# Designing a minibinder against a DUF4417 domain protein

Target, a DUF4417 domain-containing protein from a Clostridiales bacterium: MNTILAKPKSAKKDVFNSFLVENATYDGEYEIPCLKTGESLPRKVITFSQCVGSKEFDSWVVFYEHDSAFERLWRNPQRYLSILKRFKGIISPDFSLYYDMPLCMQVWNIYKGRALAHWLQENGMDIIPNVRWSDERTFEAACSGIETGKTIAVGTHGCIKTAYGKKIFIEGFDYAINRLKPKNVVVYGRVPDRIFCLARMYRINILYFESKFGLSHKTEAN

Starting binder, 65 residues: MTAFERSYRFLESRGISEEEQEEVFKAMTALFIKMAEDEEKASGMDSDEDFERAFKKVFREKYGR

Predicted complex (target, then binder):
Amino acid sequence: MNTILAKPKSAKKDVFNSFLVENATYDGEYEIPCLKTGESLPRKVITFSQCVGSKEFDSWVVFYEHDSAFERLWRNPQRYLSILKRFKGIISPDFSLYYDMPLCMQVWNIYKGRALAHWLQENGMDIIPNVRWSDERTFEAACSGIETGKTIAVGTHGCIKTAYGKKIFIEGFDYAINRLKPKNVVVYGRVPDRIFCLARMYRINILYFESKFGLSHKTEAN
Amino acid sequence: MTAFERSYRFLESRGISEEEQEEVFKAMTALFIKMAEDEEKASGMDSDEDFERAFKKVFREKYGR
């Protein structure tokens, strides 16, 4: 027998959390787990850190916060499953990407978010995929495994403060809407016309939330 | 009414086709990307005035020459 091993049994936790993707299919060069996107849209959102002690179950759980606030979901997803299932759904986890880190580490963080979302979906949760990128090297990986013509989510909160952040957000978002052709885009944060004008020209339905407990807002262009 | 809506309605009032309207907003997006490469210009990208200035520039270049 050679020394190359298949992944461990799904019932046992390993350092890769392989059980999250036991039944997954994959897409793209980097084999990103595929998600199915439901037809429901959030009316309210709550961050993962706030949801743990909350009774706001008509909310969708979001991960637009520091990675340290939700890394515990990666470390022990079974611990949080019963809590999360009480909520309407989730927007897939938003692990940070830094353009100056090795590409493989960035792709790994994309994979982690999708692996968690896939697993939660198999456990009955409604999912909207979060699209997160750093620079052009991650644009396609950020979109891999996501259905076209459906709903995606992006975060502008804290991402468009610097000149570089604005540039790369505009470029990556333009890539994403042309690649995925979504009918709806959920935005955590502001929706400035300079960034979203093409989405509005395409008549994409834009919903945005400006706080951890914010209600859905539609832009006047919708 | 947003700066986008004002620009959009202006184009409609001129009878400009939906295909050409898309070209205008693609040109504006390219301009915003270029502006974001300049730290001073990027700091001024957040206002309706900057959107409308970009719109007037693109419109003039496309239809006013």

The site spans two helical stretches of the target, A163 to E171 and D193 to Y202, plus R203 in a loop. It mixes charged side chains with nonpolar ones such as I170, C197, L198 and M201. Every structure and binding effect here is a computed prediction, not a measurement. Each round makes one substitution in the running best, initially the starting binder.

## Round 1: S47R

Q: Binder S47, in a loop, grazes target R194. In which direction does S47R push predicted binding?

A: Sharply downward. The variant has no reliable pose, so its contacts are unknown. A long, positive side chain may crowd and repel R194.

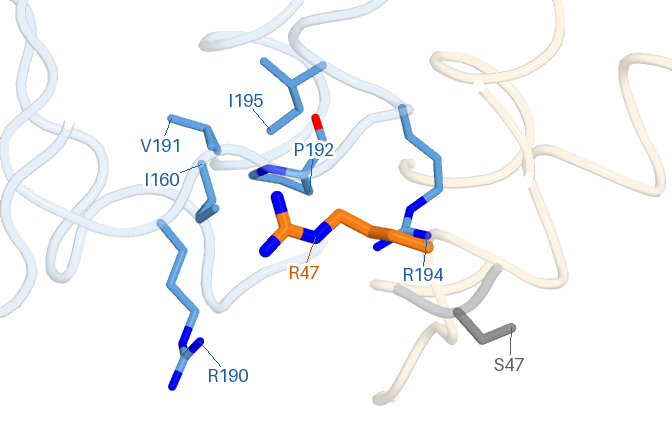
S47R laid onto the earlier pose near target P192, R194 and I195, with the old side chain gray, the new one orange and target residues blue. The close-ups each come from a single predicted structure, whose polar contacts are dashed; the description keeps to bonds found in a majority of the models.

## Round 2: Y8K

Q: Binder Y8, in helix 1, rests on target M201 and hydrogen-bonds to R203. In what direction, if any, would Y8K move predicted binding?

A: Upward, and Y8K joins the running best. Lysine keeps the M201 contact, probably through its hydrocarbon stem, but loses the hydrogen bond. That bond seems dispensable, though the contacts don't explain the gain.

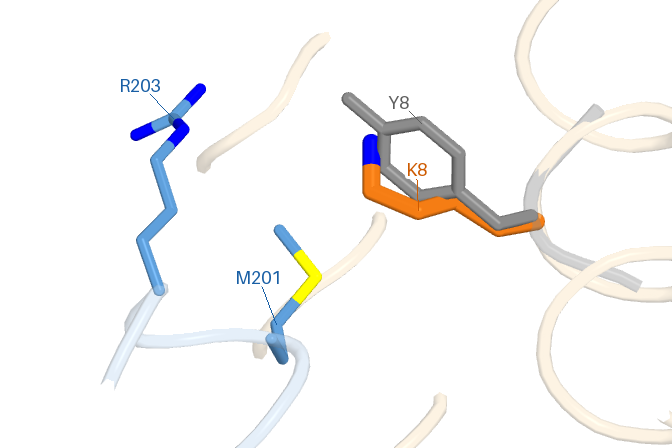
Y8K with target M201 and R203.

## Round 3: E18K

Q: Binder E18, in helix 2, forms a salt bridge with target R203. What does E18K do to predicted affinity?

A: Lowers it, so E18 stays. The lysine puts a positive charge beside R203. Trading attraction for repulsion likely outweighs a contact gained between binder F25 and target C197.

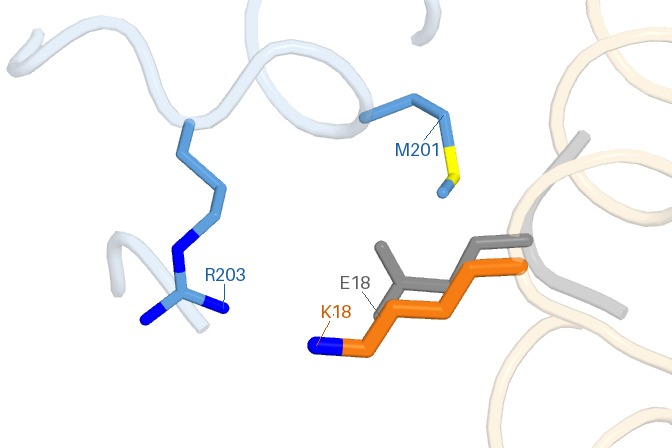
E18K with target M201 and R203.

## Round 4: K26S

Q: Binder K26, in helix 2, lies against target L198. Does K26S improve predicted binding, or is it a liability?

A: It's a liability, and K26 is kept. Serine hardly reaches L198, suggesting that lysine's long carbon chain provides useful nonpolar cover.

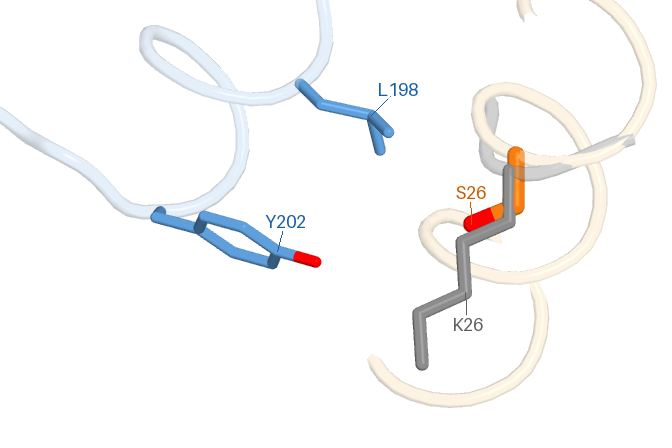
K26S with target L198 and Y202.

## Round 5: M35Q

Q: Binder M35, in helix 2, only brushes target R194. Determine whether predicted binding rises after M35Q.

A: No, it falls steeply, with no dependable pose, and M35 remains. So slight a contact hardly explains this. Methionine may support the binder's own packing in a way polar glutamine cannot.

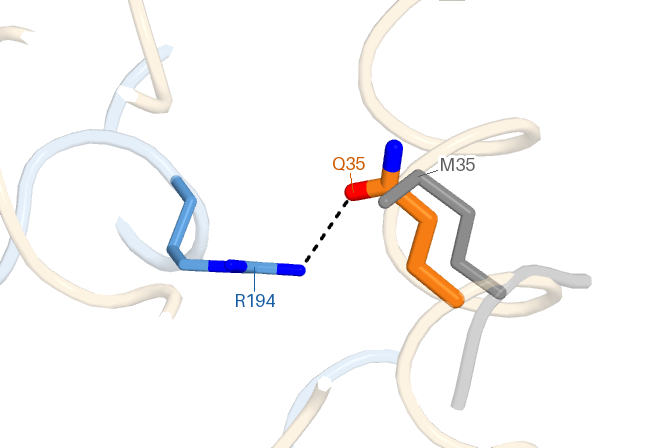
M35Q with target R194.

## Round 6: F32H

Q: Binder F32, in helix 2, presses against target R194. In which direction does F32H push predicted binding?

A: Far downward, so F32 stays. The variant cannot be placed on the target with confidence. Histidine is smaller and more polar, and probably replaces a phenyl ring poorly against arginine's stem and flat charged tip.

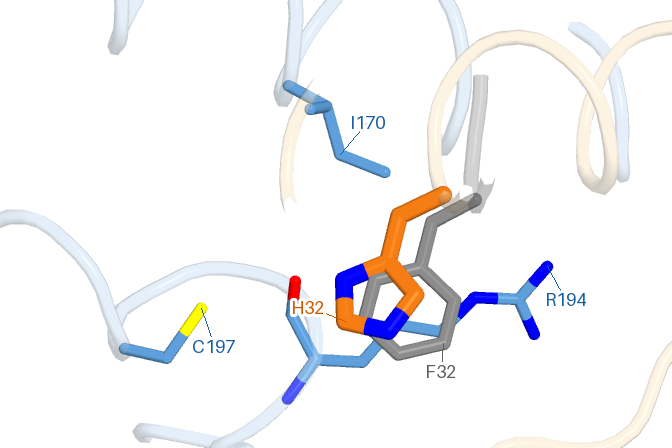
F32H with target I170, R194 and C197.

## Round 7: D46N

Q: Binder D46, in a loop, touches target P192 and forms a salt bridge with R194. In what direction, if any, would D46N move predicted binding?

A: Steeply downward, with the pose left uncertain, and D46 is retained. Asparagine has nearly aspartate's shape but no charge, which points to the salt bridge as an anchor.

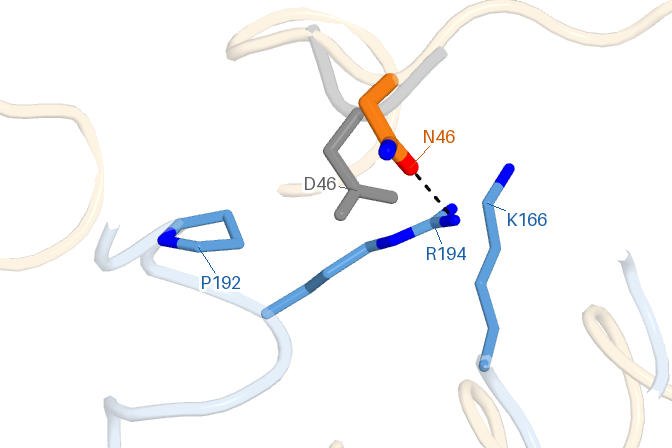
D46N with target K166, P192 and R194.

## Round 8: Q21I

Q: Binder Q21, in helix 2, sits against target M201. What does Q21I do to predicted affinity?

A: Reduces it, so Q21 stays. Isoleucine still touches M201, leaving the loss unexplained by contacts. Its rigid, branched shape may fit this spot less well than flexible glutamine.

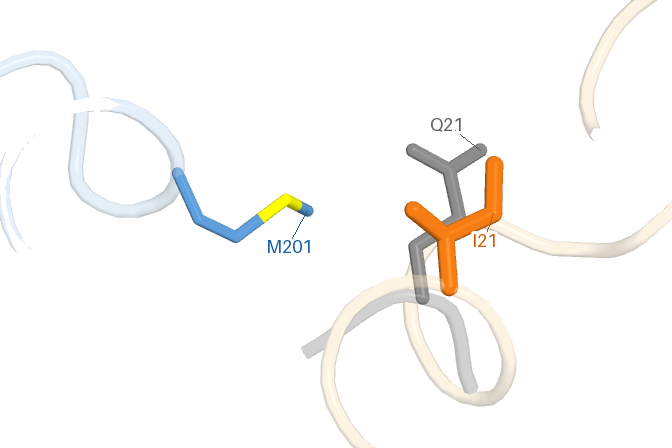
Q21I with target M201.

## Round 9: S43K

Q: Binder S43, in helix 3, has no lasting contact with the target. Does S43K improve predicted binding, or is it a liability?

A: It improves binding greatly in the model, and the running best becomes Y8K/S43K. The lysine makes no lasting contact either. Binder F25 gains contact with target C197, but that also happens with E18K, so it is a weak explanation. Lysine favors helices more than serine does and may steady helix 3.

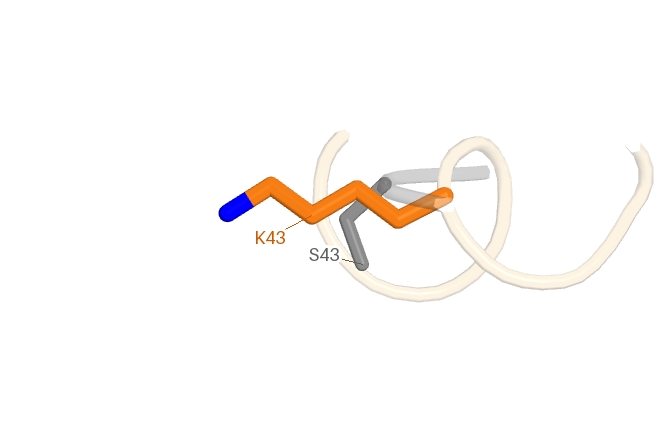
S43K, with no target residue close enough to draw.

## Round 10: M28L

Q: Binder M28, in helix 2, makes no consistent target contact. Determine whether predicted binding rises after M28L.

A: No, it stays about flat, and the substitution is not kept. Leucine also stays clear of the target, and one nonpolar residue apparently serves as well as the other.

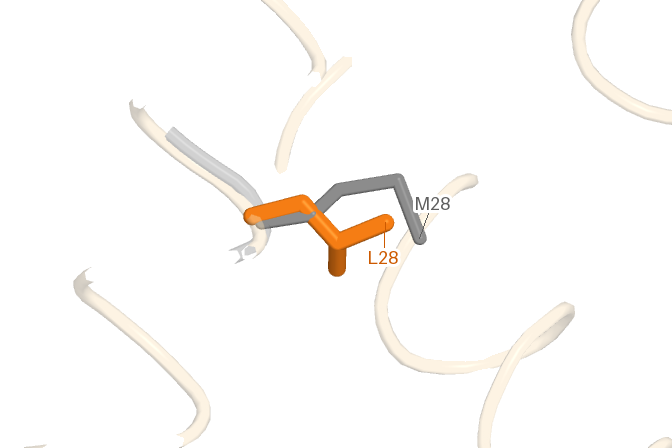
M28L, with no target residue near enough to show.

## Round 11: K56Q

Q: Binder K56, in helix 4, does not regularly touch the target. In which direction does K56Q push predicted binding?

A: Nowhere much, so K56 stays. Glutamine is likewise out of contact, suggesting that this charge matters little. Binder E22 picks up a contact with target M201, to no evident benefit.

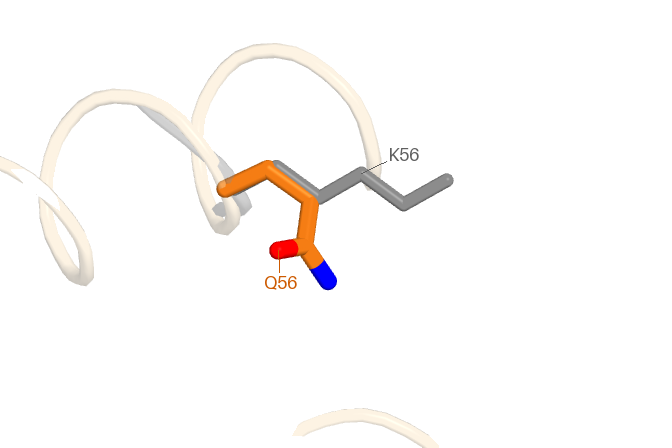
K56Q, with no target residue within drawing range.

## Round 12: A3R

Q: Binder A3, in helix 1, makes a backbone hydrogen bond with target D193. In what direction, if any, would A3R move predicted binding?

A: Strongly downward, and A3 remains. Arginine keeps that bond but forms no salt bridge. Binder F4 loses its hydrogen bond and packing with D193. Binder E22 loses its hydrogen bond to target Y202 while gaining contact with M201, and binder E37 nears the like-charged target E171. The bulky side chain seems to shift how the whole binder sits.

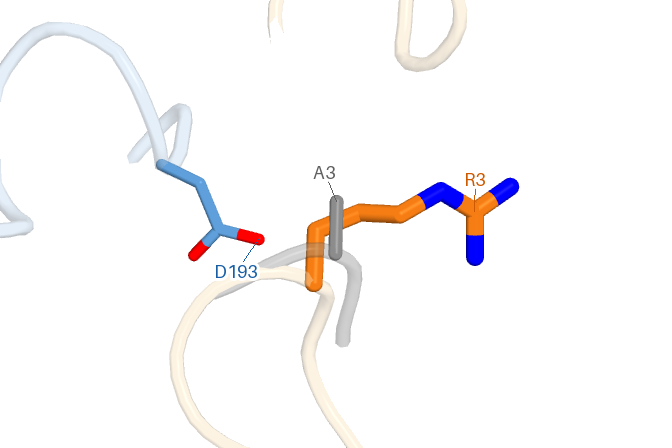
A3R with target D193.

## Round 13: F4Y

Q: Binder F4, in helix 1, makes a backbone hydrogen bond with target D193 and nestles against D193, C197, R200 and M201. What does F4Y do to predicted affinity?

A: Nothing meaningful, so F4 is kept. Tyrosine exchanges packing on M201 for a hydrogen bond to its backbone and preserves the other contacts. Either aromatic ring appears to fit.

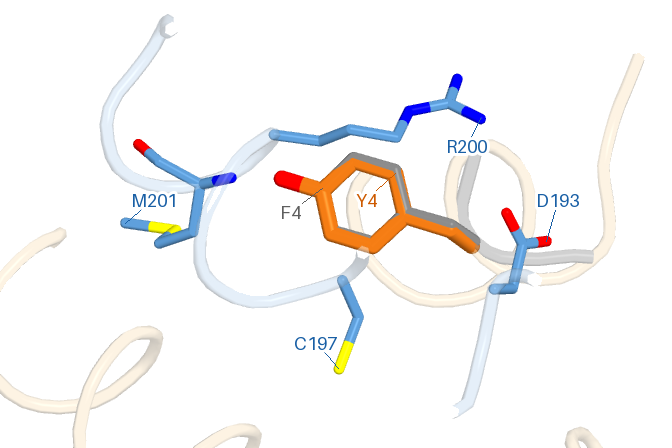
F4Y with target D193, C197, R200 and M201.

## Round 14: G44L

Q: Binder G44, in helix 3, has no persistent target contact. Does G44L improve predicted binding, or is it a liability?

A: Neither; it's roughly neutral and is not carried forward. Leucine does not engage the target either, so the added bulk presumably has room but nothing to grip.

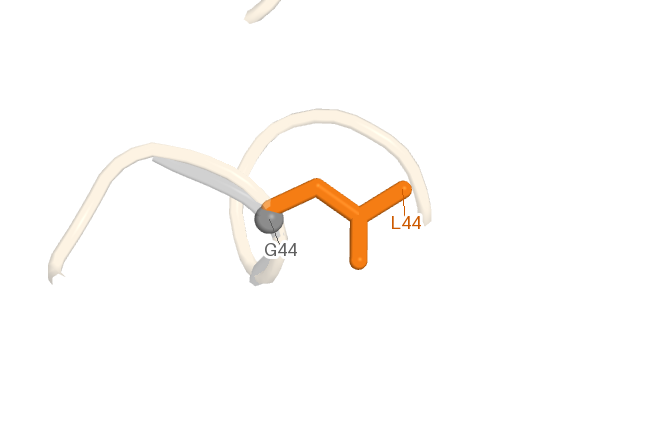
G44L, with no target residue close enough to appear.

## Round 15: E37Y

Q: Binder E37, in helix 2, lies along target K167. Determine whether predicted binding rises after E37Y.

A: No, it drops sharply, no trustworthy pose emerges, and E37 stays. Glutamate may suit this lysine through its charge, although no salt bridge is seen, or tyrosine may simply be too bulky.

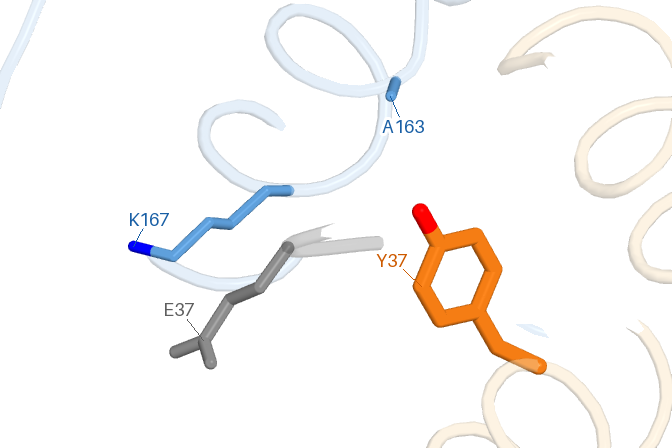
E37Y laid onto the earlier pose, with target A163 and K167.

## Round 16: T2R

Q: Binder T2, in the loop before helix 1, just skims target D193. In which direction does T2R push predicted binding?

A: It stays about put, so T2 remains. Arginine forms a salt bridge with D193, hydrogen-bonds to the backbone of target V191 and leans on the like-charged R200. Repulsion and the cost of pinning a flexible chain end may cancel the new attractions.

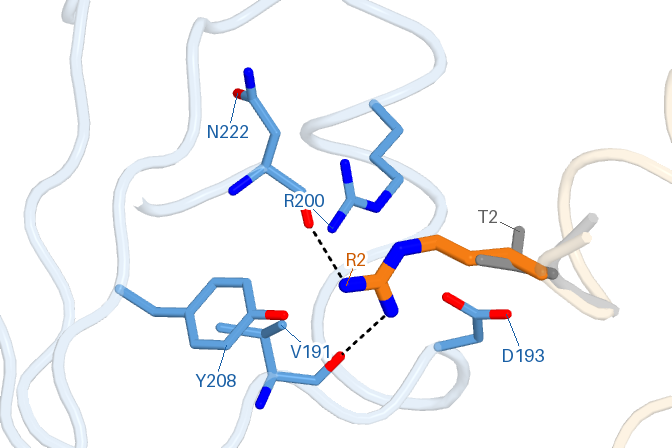
T2R with target V191, D193, R200 and Y208.

## Round 17: F4L

Q: The ring of binder F4 lies among target D193, C197, R200 and M201, and its backbone bonds to D193. In what direction, if any, would F4L move predicted binding?

A: Far downward, and F4 stays. Leucine holds the other contacts but misses M201. Binder A3 also loses its bond to D193, and binder Q21 its contact with M201. Since tyrosine is tolerated, the site probably needs the reach and flat face of an aromatic ring.

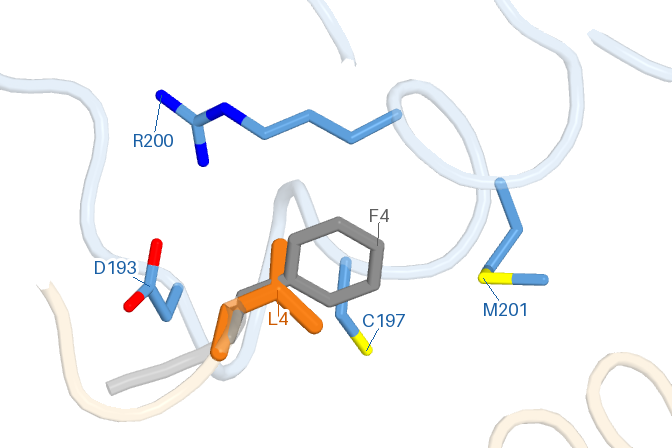
F4L with target D193, C197, R200 and M201.

## Round 18: F25L

Q: Binder F25, in helix 2, covers target C197, L198 and M201. What does F25L do to predicted affinity?

A: Lowers it greatly, so F25 is kept. Leucine touches the same residues, so the loss is not one of partners. The smaller side chain likely fills this nonpolar patch less completely.

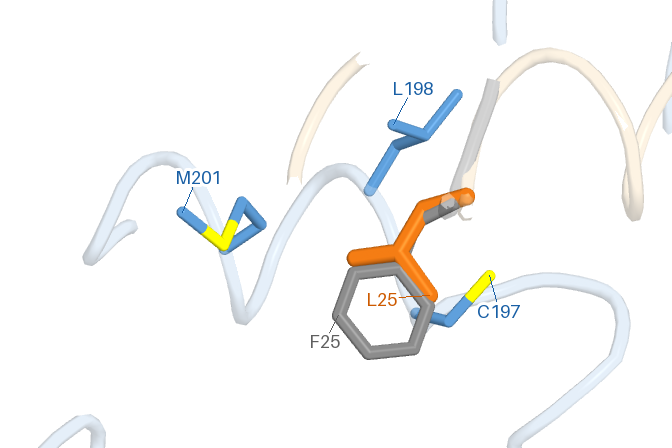
F25L with target C197, L198 and M201.

## What this target wants

The overall best design, Y8K/S43K, has a confidently modelled interface and is predicted to bind far better than the start: MTAFERSKRFLESRGISEEEQEEVFKAMTALFIKMAEDEEKAKGMDSDEDFERAFKKVFREKYGR

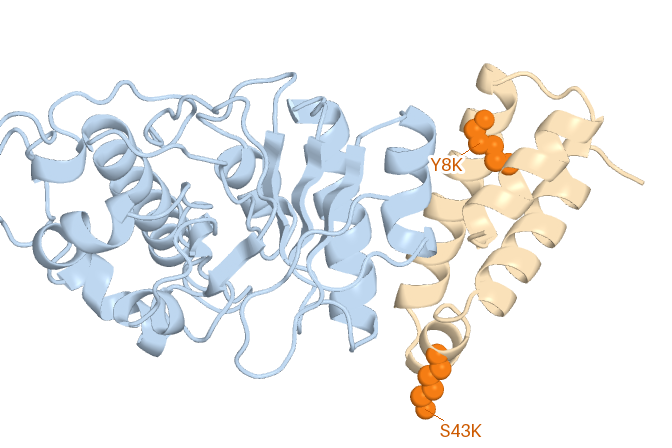
The final complex, with the target pale blue, the binder pale orange and the substituted side chains K8 and K43 as orange spheres.

The predictions favor aromatic rings on the target's D193 to M201 stretch: phenylalanine or tyrosine at binder position 4, and phenylalanine at 25 and 32. Around these, they favor a small residue at binder position 3, flexible glutamine at 21 and a side chain at 26 long enough to reach target L198. Binder T29, I33 and F51 also pack against the target but are untested.

Acidic binder residues are favored opposite the target's positive charges: E18 by R203, E37 by K167, and D46 by R194 and, in the final model, K166. The models also prefer lysine at binder positions 8 and 43 and methionine at 35, for reasons the contacts leave open.

The predictions argue against leucine at binder position 4 or 25, more polar replacements at 32 or 35, arginine at 3 or 47, and loss of those acidic side chains. Extra contacts alone, as with T2R, need not raise predicted affinity.